Changing a minibinder against the flagellar rod protein FlgB

The binder covers a mostly helical surface of FlgB, a flagellar basal body rod protein from a Deltaproteobacteria bacterium. One long target helix offers acidic and polar side chains at one end and a mix of aliphatic residues and lysines farther along, while neighboring helices add a largely hydrophobic patch. All structures here are computed, and every effect on binding is a prediction drawn from them rather than a measurement.

Target sequence: MRIFGPVIQGLGQALDLYQTRHRVLAENIANAETPGYRARDLDFGSALQRAFDGGVESGAADDAQPVVDTHAAVKVDGNSVDIDTEMARLSQNALKIVALSQIIAKKYAGLRAVITDGRS

Starting binder, 92 residues: SNRPVYLAVVPATRPILKVAVAQYDDLAKNSGDPKKYKKKAKKAKKDIKQVKEYKKEVIALLDEADSADDEEKKKIRKKLIKIVIKLLALPN

Structure prediction before any mutation:
Amino acid sequence: MRIFGPVIQGLGQALDLYQTRHRVLAENIANAETPGYRARDLDFGSALQRAFDGGVESGAADDAQPVVDTHAAVKVDGNSVDIDTEMARLSQNALKIVALSQIIAKKYAGLRAVITDGRS
Amino acid sequence: SNRPVYLAVVPATRPILKVAVAQYDDLAKNSGDPKKYKKKAKKAKKDIKQVKEYKKEVIALLDEADSADDEEKKKIRKKLIKIVIKLLALPN
Repeated sequence: MRIFGPVIQGLGQALDLYQTRHRVLAENIANAETPGYRARDLDFGSALQRAFDGGVESGAADDAQPVVDTHAAVKVDGNSVDIDTEMARLSQNALKIVALSQIIAKKYAGLRAVITDGRS
Repeated sequence: SNRPVYLAVVPATRPILKVAVAQYDDLAKNSGDPKKYKKKAKKAKKDIKQVKEYKKEVIALLDEADSADDEEKKKIRKKLIKIVIKLLALPN
């Protein structure tokens, strides 16, 4: 356990989860016209809980598995991707990544003199 | 001290929810499924109100922690982390 407290480790894992989610949402969008494809997302609540309970040793971000979004309507070709929904989710997720990255960066900048010479 | 981290997550969430409201209001007007997106916009608006209540709770918990012994600080930290998790999950 370095000089990072449990909450900052949890935020780091949450950032990894948002980045994994970004890839899952991008895959949904890439498959919006693929017959039989079902939209997926992360079970974010339980994954976040594990990230804050176990942190680095749990590998919560690595263990997060996409699950089929059972609330998504299935089209005639078996595809369940609603492109408008996925694009909105992707945009919101990108904003979360930026916001959380800034919070984490500000915390590390306060530790700069102890660890590395970098931007304050 | 992690006080600035807890306090930063609260104001970071609200602008994202406002973007979500604007996106879903637009989709309710311009998509083939207005009922779906009206529900999502309503949910995001409710979440903005809930974030205000989480802010009050975070401030109260941080104030309580200032005079708490080490064992009670641990309990307060667990409560703060639960709120952070809820904030990080929004919008959902």

In the starting model, binder helix 1 runs along the long target helix from K107 to D84, and helix 2 reaches target D82 and T85. Binder helix 3 lies against the hydrophobic patch around target F52, and the tail that follows meets target Q92 and K96. Each mutant is built on the current lead and compared with it, beginning with this starting design. Changes always refer to binder residues.

1. A20Q/L27I makes two changes in helix 1, where A20 packs against target Q92 and L27 against target D84. For this mutant, predicted affinity is sharply down. The model finds no reliable placement for the binder, so there are no new contacts to read. Glutamine may be too long for the space alanine fills, or the beta-branched isoleucine may sit poorly in the helix, but the pair does not tell us which change is responsible.

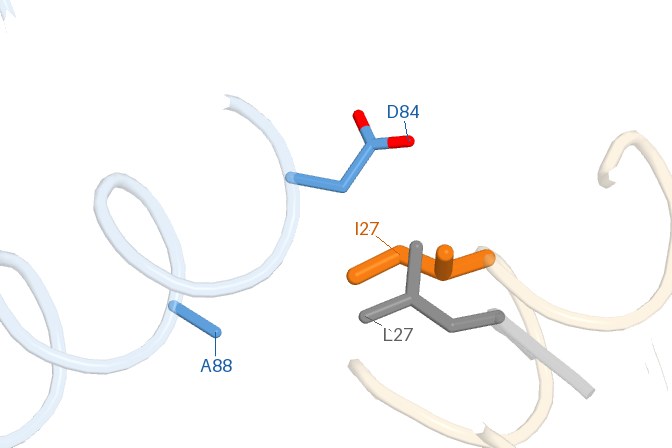
The L27I change near target D84 and A88, with the old side chain in gray, the new one in orange and target residues in blue. Only one of the repeated predictions is pictured each time, with dashes for its possible hydrogen bonds; the description keeps to bonds found in a majority of the models.

2. L27H replaces the leucine that rests on target D84, this time with no accompanying change. L27H is predicted to weaken binding greatly, and again no dependable complex emerges. Histidine might seem a natural partner for an aspartate, but a hydrogen bond needs the right geometry, and the rigid, polar ring may simply not fit here. The starting design remains the current lead.

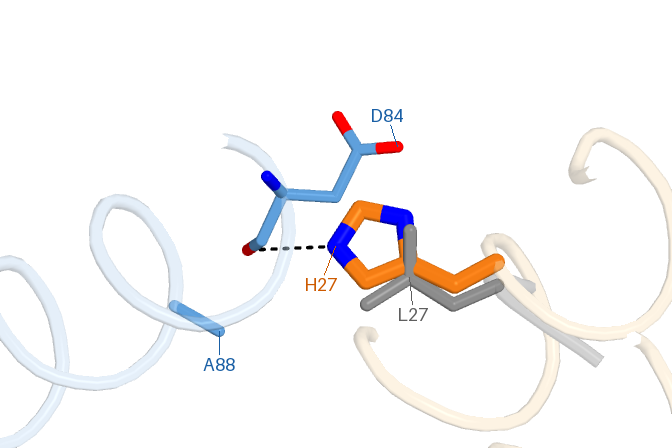
The L27H change beside target D84 and A88.

3. R77E/P91N reverses a charge in helix 3 and removes a proline from the tail. R77 has no lasting contact with the target, while P91 packs on target Q92 and hydrogen-bonds through its backbone to target K96. According to the prediction, the R77E/P91N variant binds the target far better than the current lead. E77 only grazes target V7, but N91 now hydrogen-bonds to target Q92 and keeps the backbone bond to K96. Next door, binder N92 gains hydrogen bonds to target R21 and K96, although binder L88 gives up its packing on target L11 and Y18 and its backbone bond to K96. A more flexible tail may settle better against these polar residues, and glutamate may ease repulsion within a lysine-rich binder. Neither change is tested alone, and both are carried forward in the new lead.

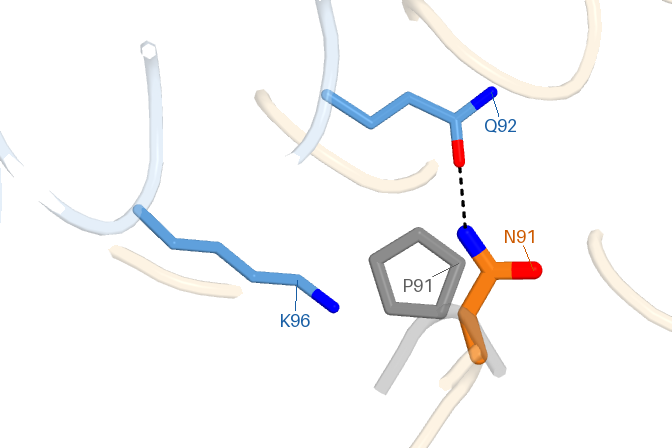
The P91N change with target Q92 and K96.

4. A8R/N91H alters both ends of the binder. A8 in helix 1 packs on target I103, and N91 holds the hydrogen bonds to target Q92 and K96 just described. With A8R/N91H, this binder is expected to hold the target far more loosely. No trustworthy bound arrangement is found. Arginine would bring bulk and positive charge to a close hydrophobic contact near target K106 and K107, and histidine might disturb the tail's hydrogen bonds. Either could account for the loss.

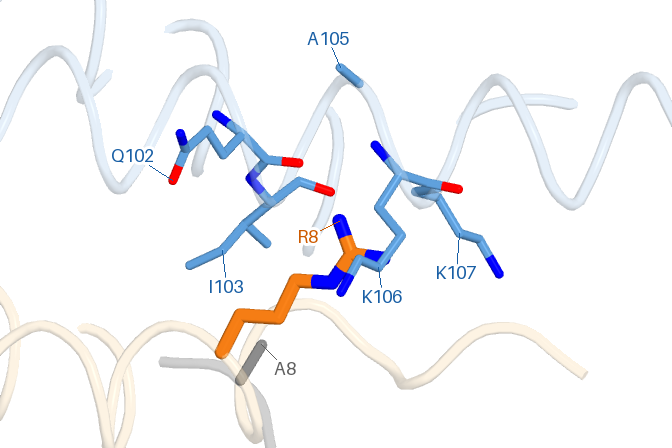
The A8R change, laid onto the earlier design's pose, with target Q102, I103, A105, K106 and K107.

5. A8G removes the methyl group that packs against target I103. Predicted affinity for this mutant is essentially flat. G8 makes only a glancing contact with I103, which suggests that the methyl contributes little. If position 8 has a requirement, it may be to stay small. The current lead keeps its alanine.

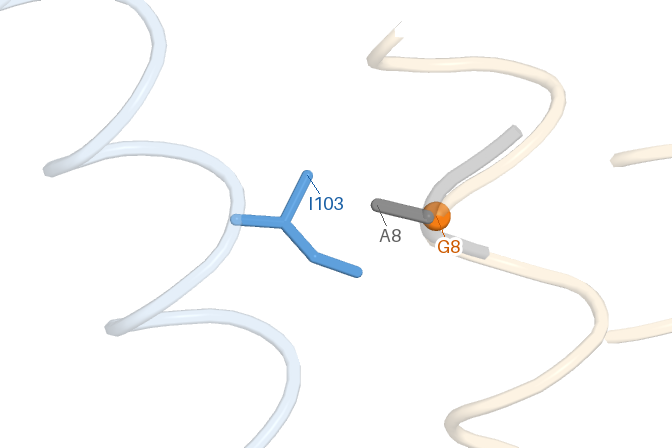
The A8G change next to target I103.

6. N92Q lengthens the binder's C-terminal residue by one methylene. The asparagine hydrogen-bonds to target R21 and K96 and packs on target F44. N92Q has no appreciable effect on predicted binding. The glutamine stays on F44 but loses both hydrogen bonds. Such bonds at an exposed chain end compete with water, which may be why losing them costs so little.

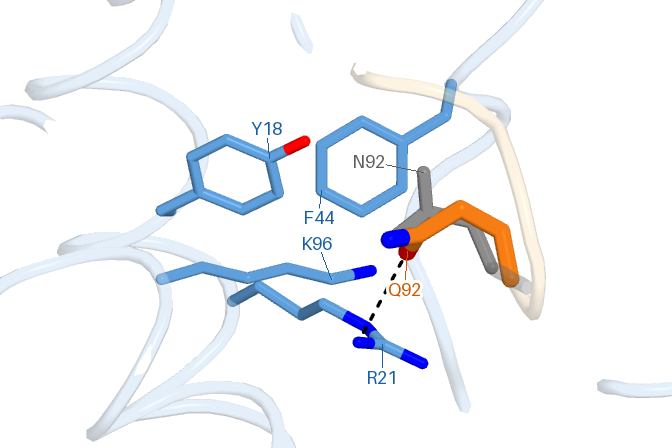
The N92Q change among target Y18, R21, F44 and K96.

7. N92L trades the same asparagine, with its bonds to target R21 and K96 and its contact with F44, for a nonpolar residue of similar size. By the prediction, the N92L variant binds the target about as well as the current lead. Leucine packs on target Y18 and F44 and forms neither hydrogen bond. Aromatic neighbors suit leucine, but the extra packing apparently brings no net gain.

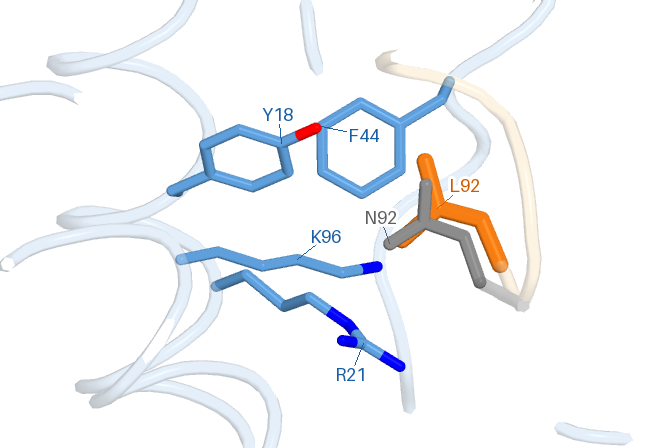
The N92L change with target Y18, R21, F44 and K96.

8. N92V puts a shorter, beta-branched side chain in place of the asparagine that reaches target R21, F44 and K96. As for N92V, the binder is expected to hold the target much as the current lead does. Valine packs on R21 and F44 without the hydrogen bonds. Every residue tried here touches F44, and polar and nonpolar ones fare alike, so the position appears permissive. N92 stays.

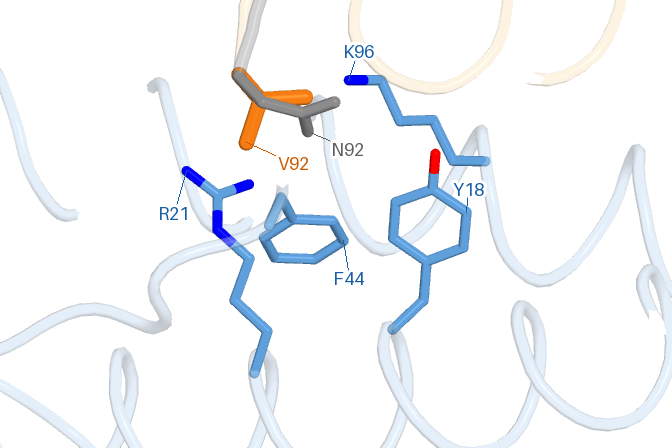
The N92V change with target Y18, R21, F44 and K96.

9. I85F introduces an aromatic ring in helix 3, where the isoleucine packs on target Q49 and F52. Computed affinity for this mutant stays about level. F85 keeps both contacts and adds target L48, but binder L88 loses its own contact with L48. The larger side chain seems to redistribute the packing on the patch without improving it, and the change is not kept.

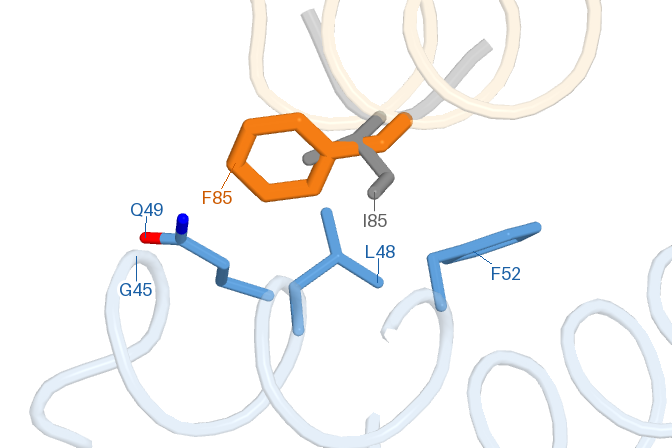
The I85F change with target G45, L48, Q49 and F52.

10. D26S removes a negative charge from helix 1 at a position with no consistent target contact. D26S leaves predicted binding about where it was. The serine does not engage the target either. Binder N92 loses its hydrogen bond to target R21, a distant shift that agrees with the earlier signs that this bond is dispensable. The current lead is unchanged.

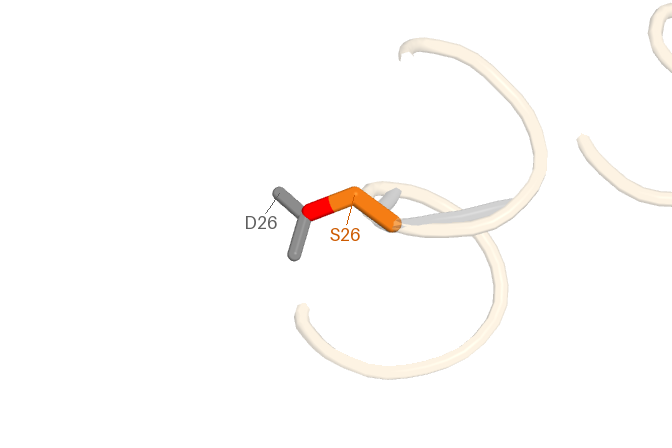
The D26S change, with no target residue close enough to be drawn.

11. I16M/K36A combines changes in helices 1 and 2. I16 packs on target L95 and K96, while K36 forms a salt bridge with target D82 and a hydrogen bond with target T85. According to the prediction, the I16M/K36A variant binds no differently from the current lead. M16 keeps the old contacts and also reaches target Q92. A36 no longer engages the target, and binder Y37 loses its hydrogen bonds to T85. Either these polar contacts are worth little or the methionine makes up for them. Neither change is carried forward.

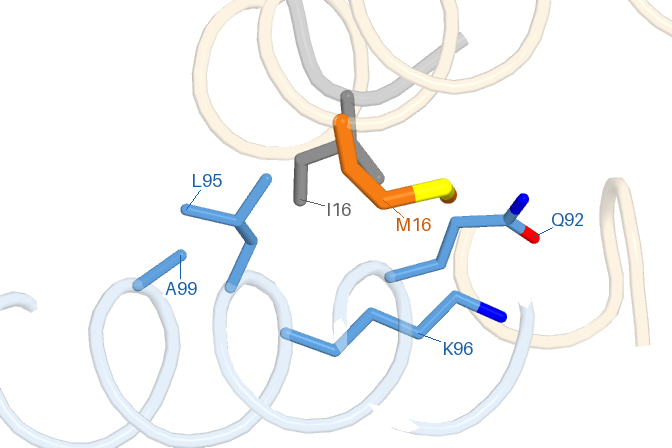
The I16M change with target Q92, L95, K96 and A99.

12. V84D places a carboxylate in helix 3, where the valine packs against target F52. With V84D, the binder is predicted to hold the target much more loosely. The aspartate makes no stable contact, and the binder's N-terminal end also slips: S1 loses its backbone bond to target K107, N2 its packing on target V7, and V5 its packing on target I8. Burying a charge against a hydrophobic patch means stripping away its water without supplying a partner, which probably unsettles the wider interface.

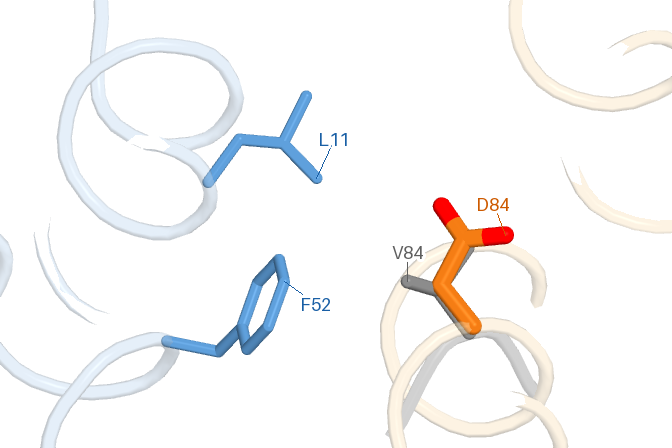
The V84D change near target L11 and F52.

13. I85V shortens the isoleucine that lies on target Q49 and F52. Predicted affinity for this mutant is little changed. V85 leaves Q49 and packs on target L48 and F52. Valine, isoleucine and phenylalanine all reach F52 and perform similarly, suggesting that the size of a hydrophobic residue matters little here. The current lead retains I85.

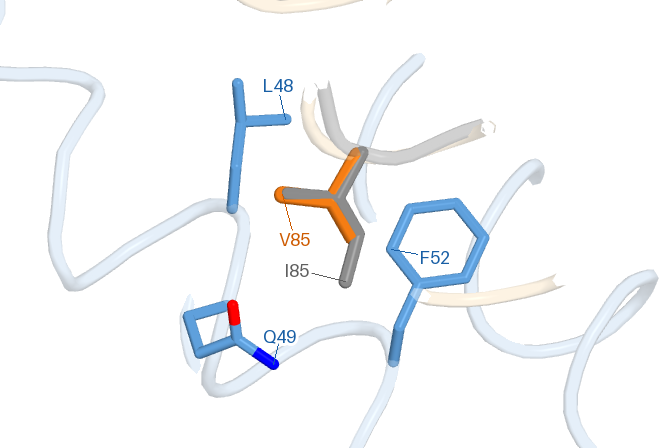
The I85V change with target L48, Q49 and F52.

14. V9H changes a helix 1 valine that only brushes target I103. V9H weakens predicted binding severely, and the model cannot settle on a bound position. The slight original contact does not explain so large an effect. A bulkier, polar ring may fit badly among hydrophobic neighbors or disturb the binder's own packing, so a light contact is no guarantee that a position is free to vary.

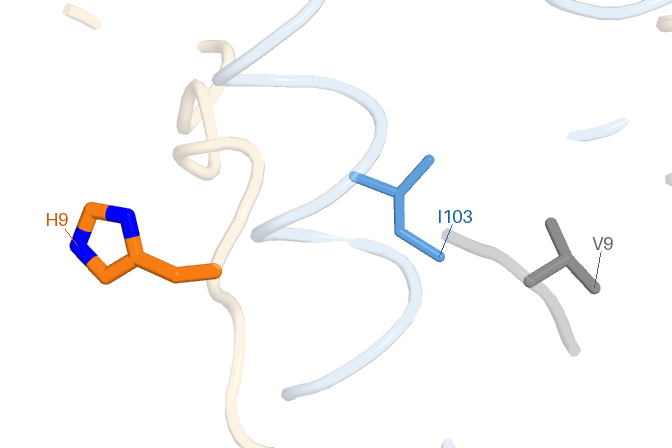
The V9H change, laid onto the earlier design's pose, with target I103.

15. L27A trims the leucine on target D84 to a methyl group. The prediction has the L27A variant binding the target about as well as the current lead. A27 scarcely reaches D84. Binder Y37 now packs on target D82 and D84, and binder I16 on target Q92, while binder K36 and Y37 lose their hydrogen bonds to target T85. The neighbors seem able to adjust around a gap. The earlier result with histidine therefore more likely reflects a poor fit than the loss of leucine. L27 is retained.

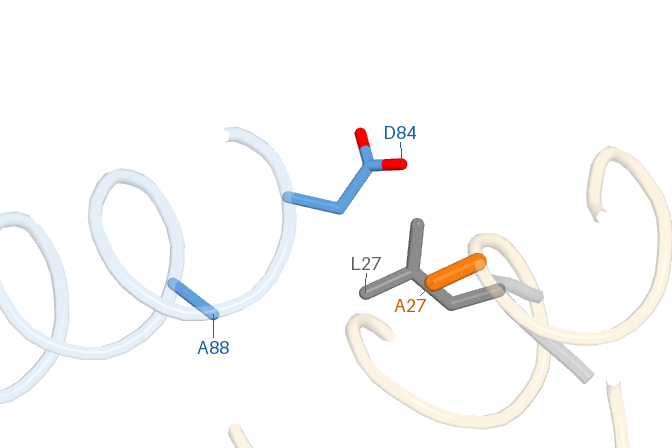
The L27A change beside target D84 and A88.

16. V19Q/Y37P replaces V19 in helix 1, which packs on target L95, and Y37 in helix 2, which hydrogen-bonds to target D82 and to both the side chain and backbone of T85. With these changes, the binder is expected to hold the target far more weakly. No credible complex is modeled. Glutamine puts a polar amide against a leucine, while proline removes the tyrosine's hydroxyl and can distort a helix. Both are plausible causes, and this mutant cannot separate them.

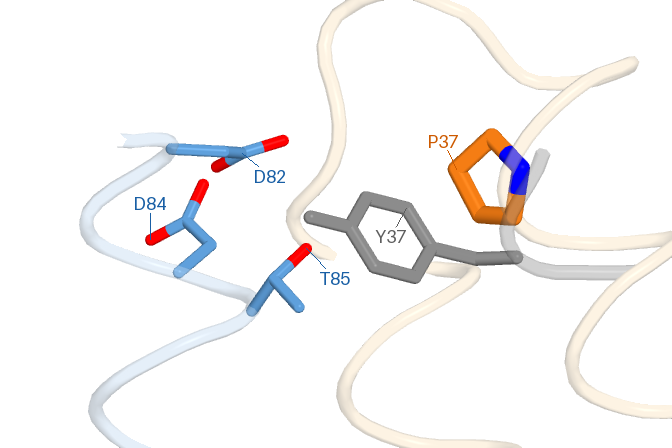
The Y37P change, laid onto the earlier design's pose, with target D82, D84 and T85.

17. E77D/L88V shortens two side chains in helix 3. E77 grazes target V7, while L88 packs on target L48 and F52 and makes a backbone hydrogen bond to target Y18. For this mutant, computed affinity is far down. D77 has no lasting target contact, and V88 keeps Y18 and L48 but no longer reaches F52. Helix 1 loosens too, as binder V5, Y6 and A8 lose their packing on target I8, V7 and I103, respectively. An underfilled hydrophobic patch is a reasonable explanation, but both new residues also favor helices less than the ones they replace, so L88V cannot be singled out.

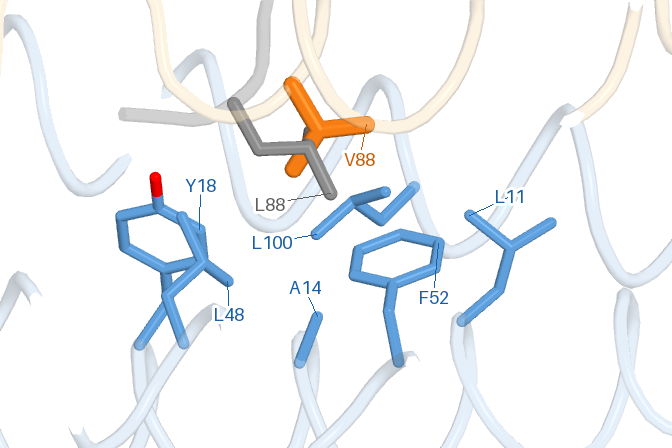
The L88V change with target L11, A14, Y18, L48, F52 and L100.

18. P11D exchanges a proline in helix 1, which has no persistent target contact, for an aspartate. P11D improves predicted binding. D11 does not engage the target either, so direct contacts do not explain the gain. Removing proline restores a backbone hydrogen-bond donor and may let the helix sit better, or the negative charge may suit a lysine-rich binder facing several target lysines. The change is carried forward.

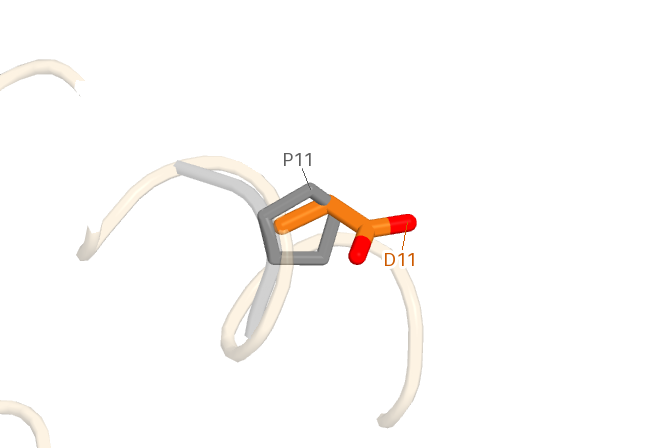
The P11D change, with no target residue near enough to be drawn.

The best design overall is P11D/R77E/P91N, which is predicted to bind far better than the starting binder, with a confidently modeled interface.

Final sequence: SNRPVYLAVVDATRPILKVAVAQYDDLAKNSGDPKKYKKKAKKAKKDIKQVKEYKKEVIALLDEADSADDEEKKKIEKKLIKIVIKLLALNN

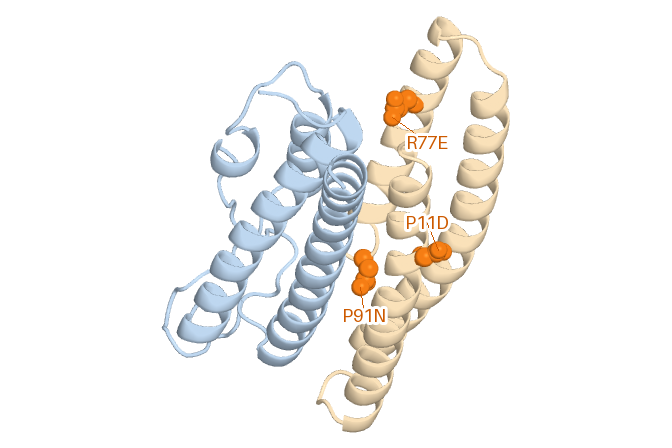
The whole final complex, with the target in pale blue, the binder in pale orange and the side chains that differ from the start as orange spheres.

The predictions favor a binder that covers the patch around target F52 with hydrophobic side chains at positions 81, 84, 85 and 88. Position 85 accepts several sizes, whereas valine at 84 and leucine at 88 are best retained. Along helix 1, the final model places V5 and Y6 on target V7, a small residue at 8 on target I103, V9 on target L11, and I16 and V19 on target L95. Binder A20, Q23 and Y24 meet target Q92, the latter two through hydrogen bonds, though none of these is tested alone.

At the polar edges, the predictions favor N91 bonding to target Q92, in combination with E77, and aspartate over proline at binder position 11. Binder position 92 is permissive, position 27 takes leucine or alanine, and the hydrogen bonds from binder K36 and Y37 to target T85 appear expendable. The clearest changes to avoid are aspartate at binder position 84 and histidine at 9 or 27. A20Q/L27I, A8R/N91H, V19Q/Y37P and E77D/L88V are disfavored as pairs, which suggests caution about crowding close contacts, putting proline in helix 2 or shortening the leucine that reaches target F52.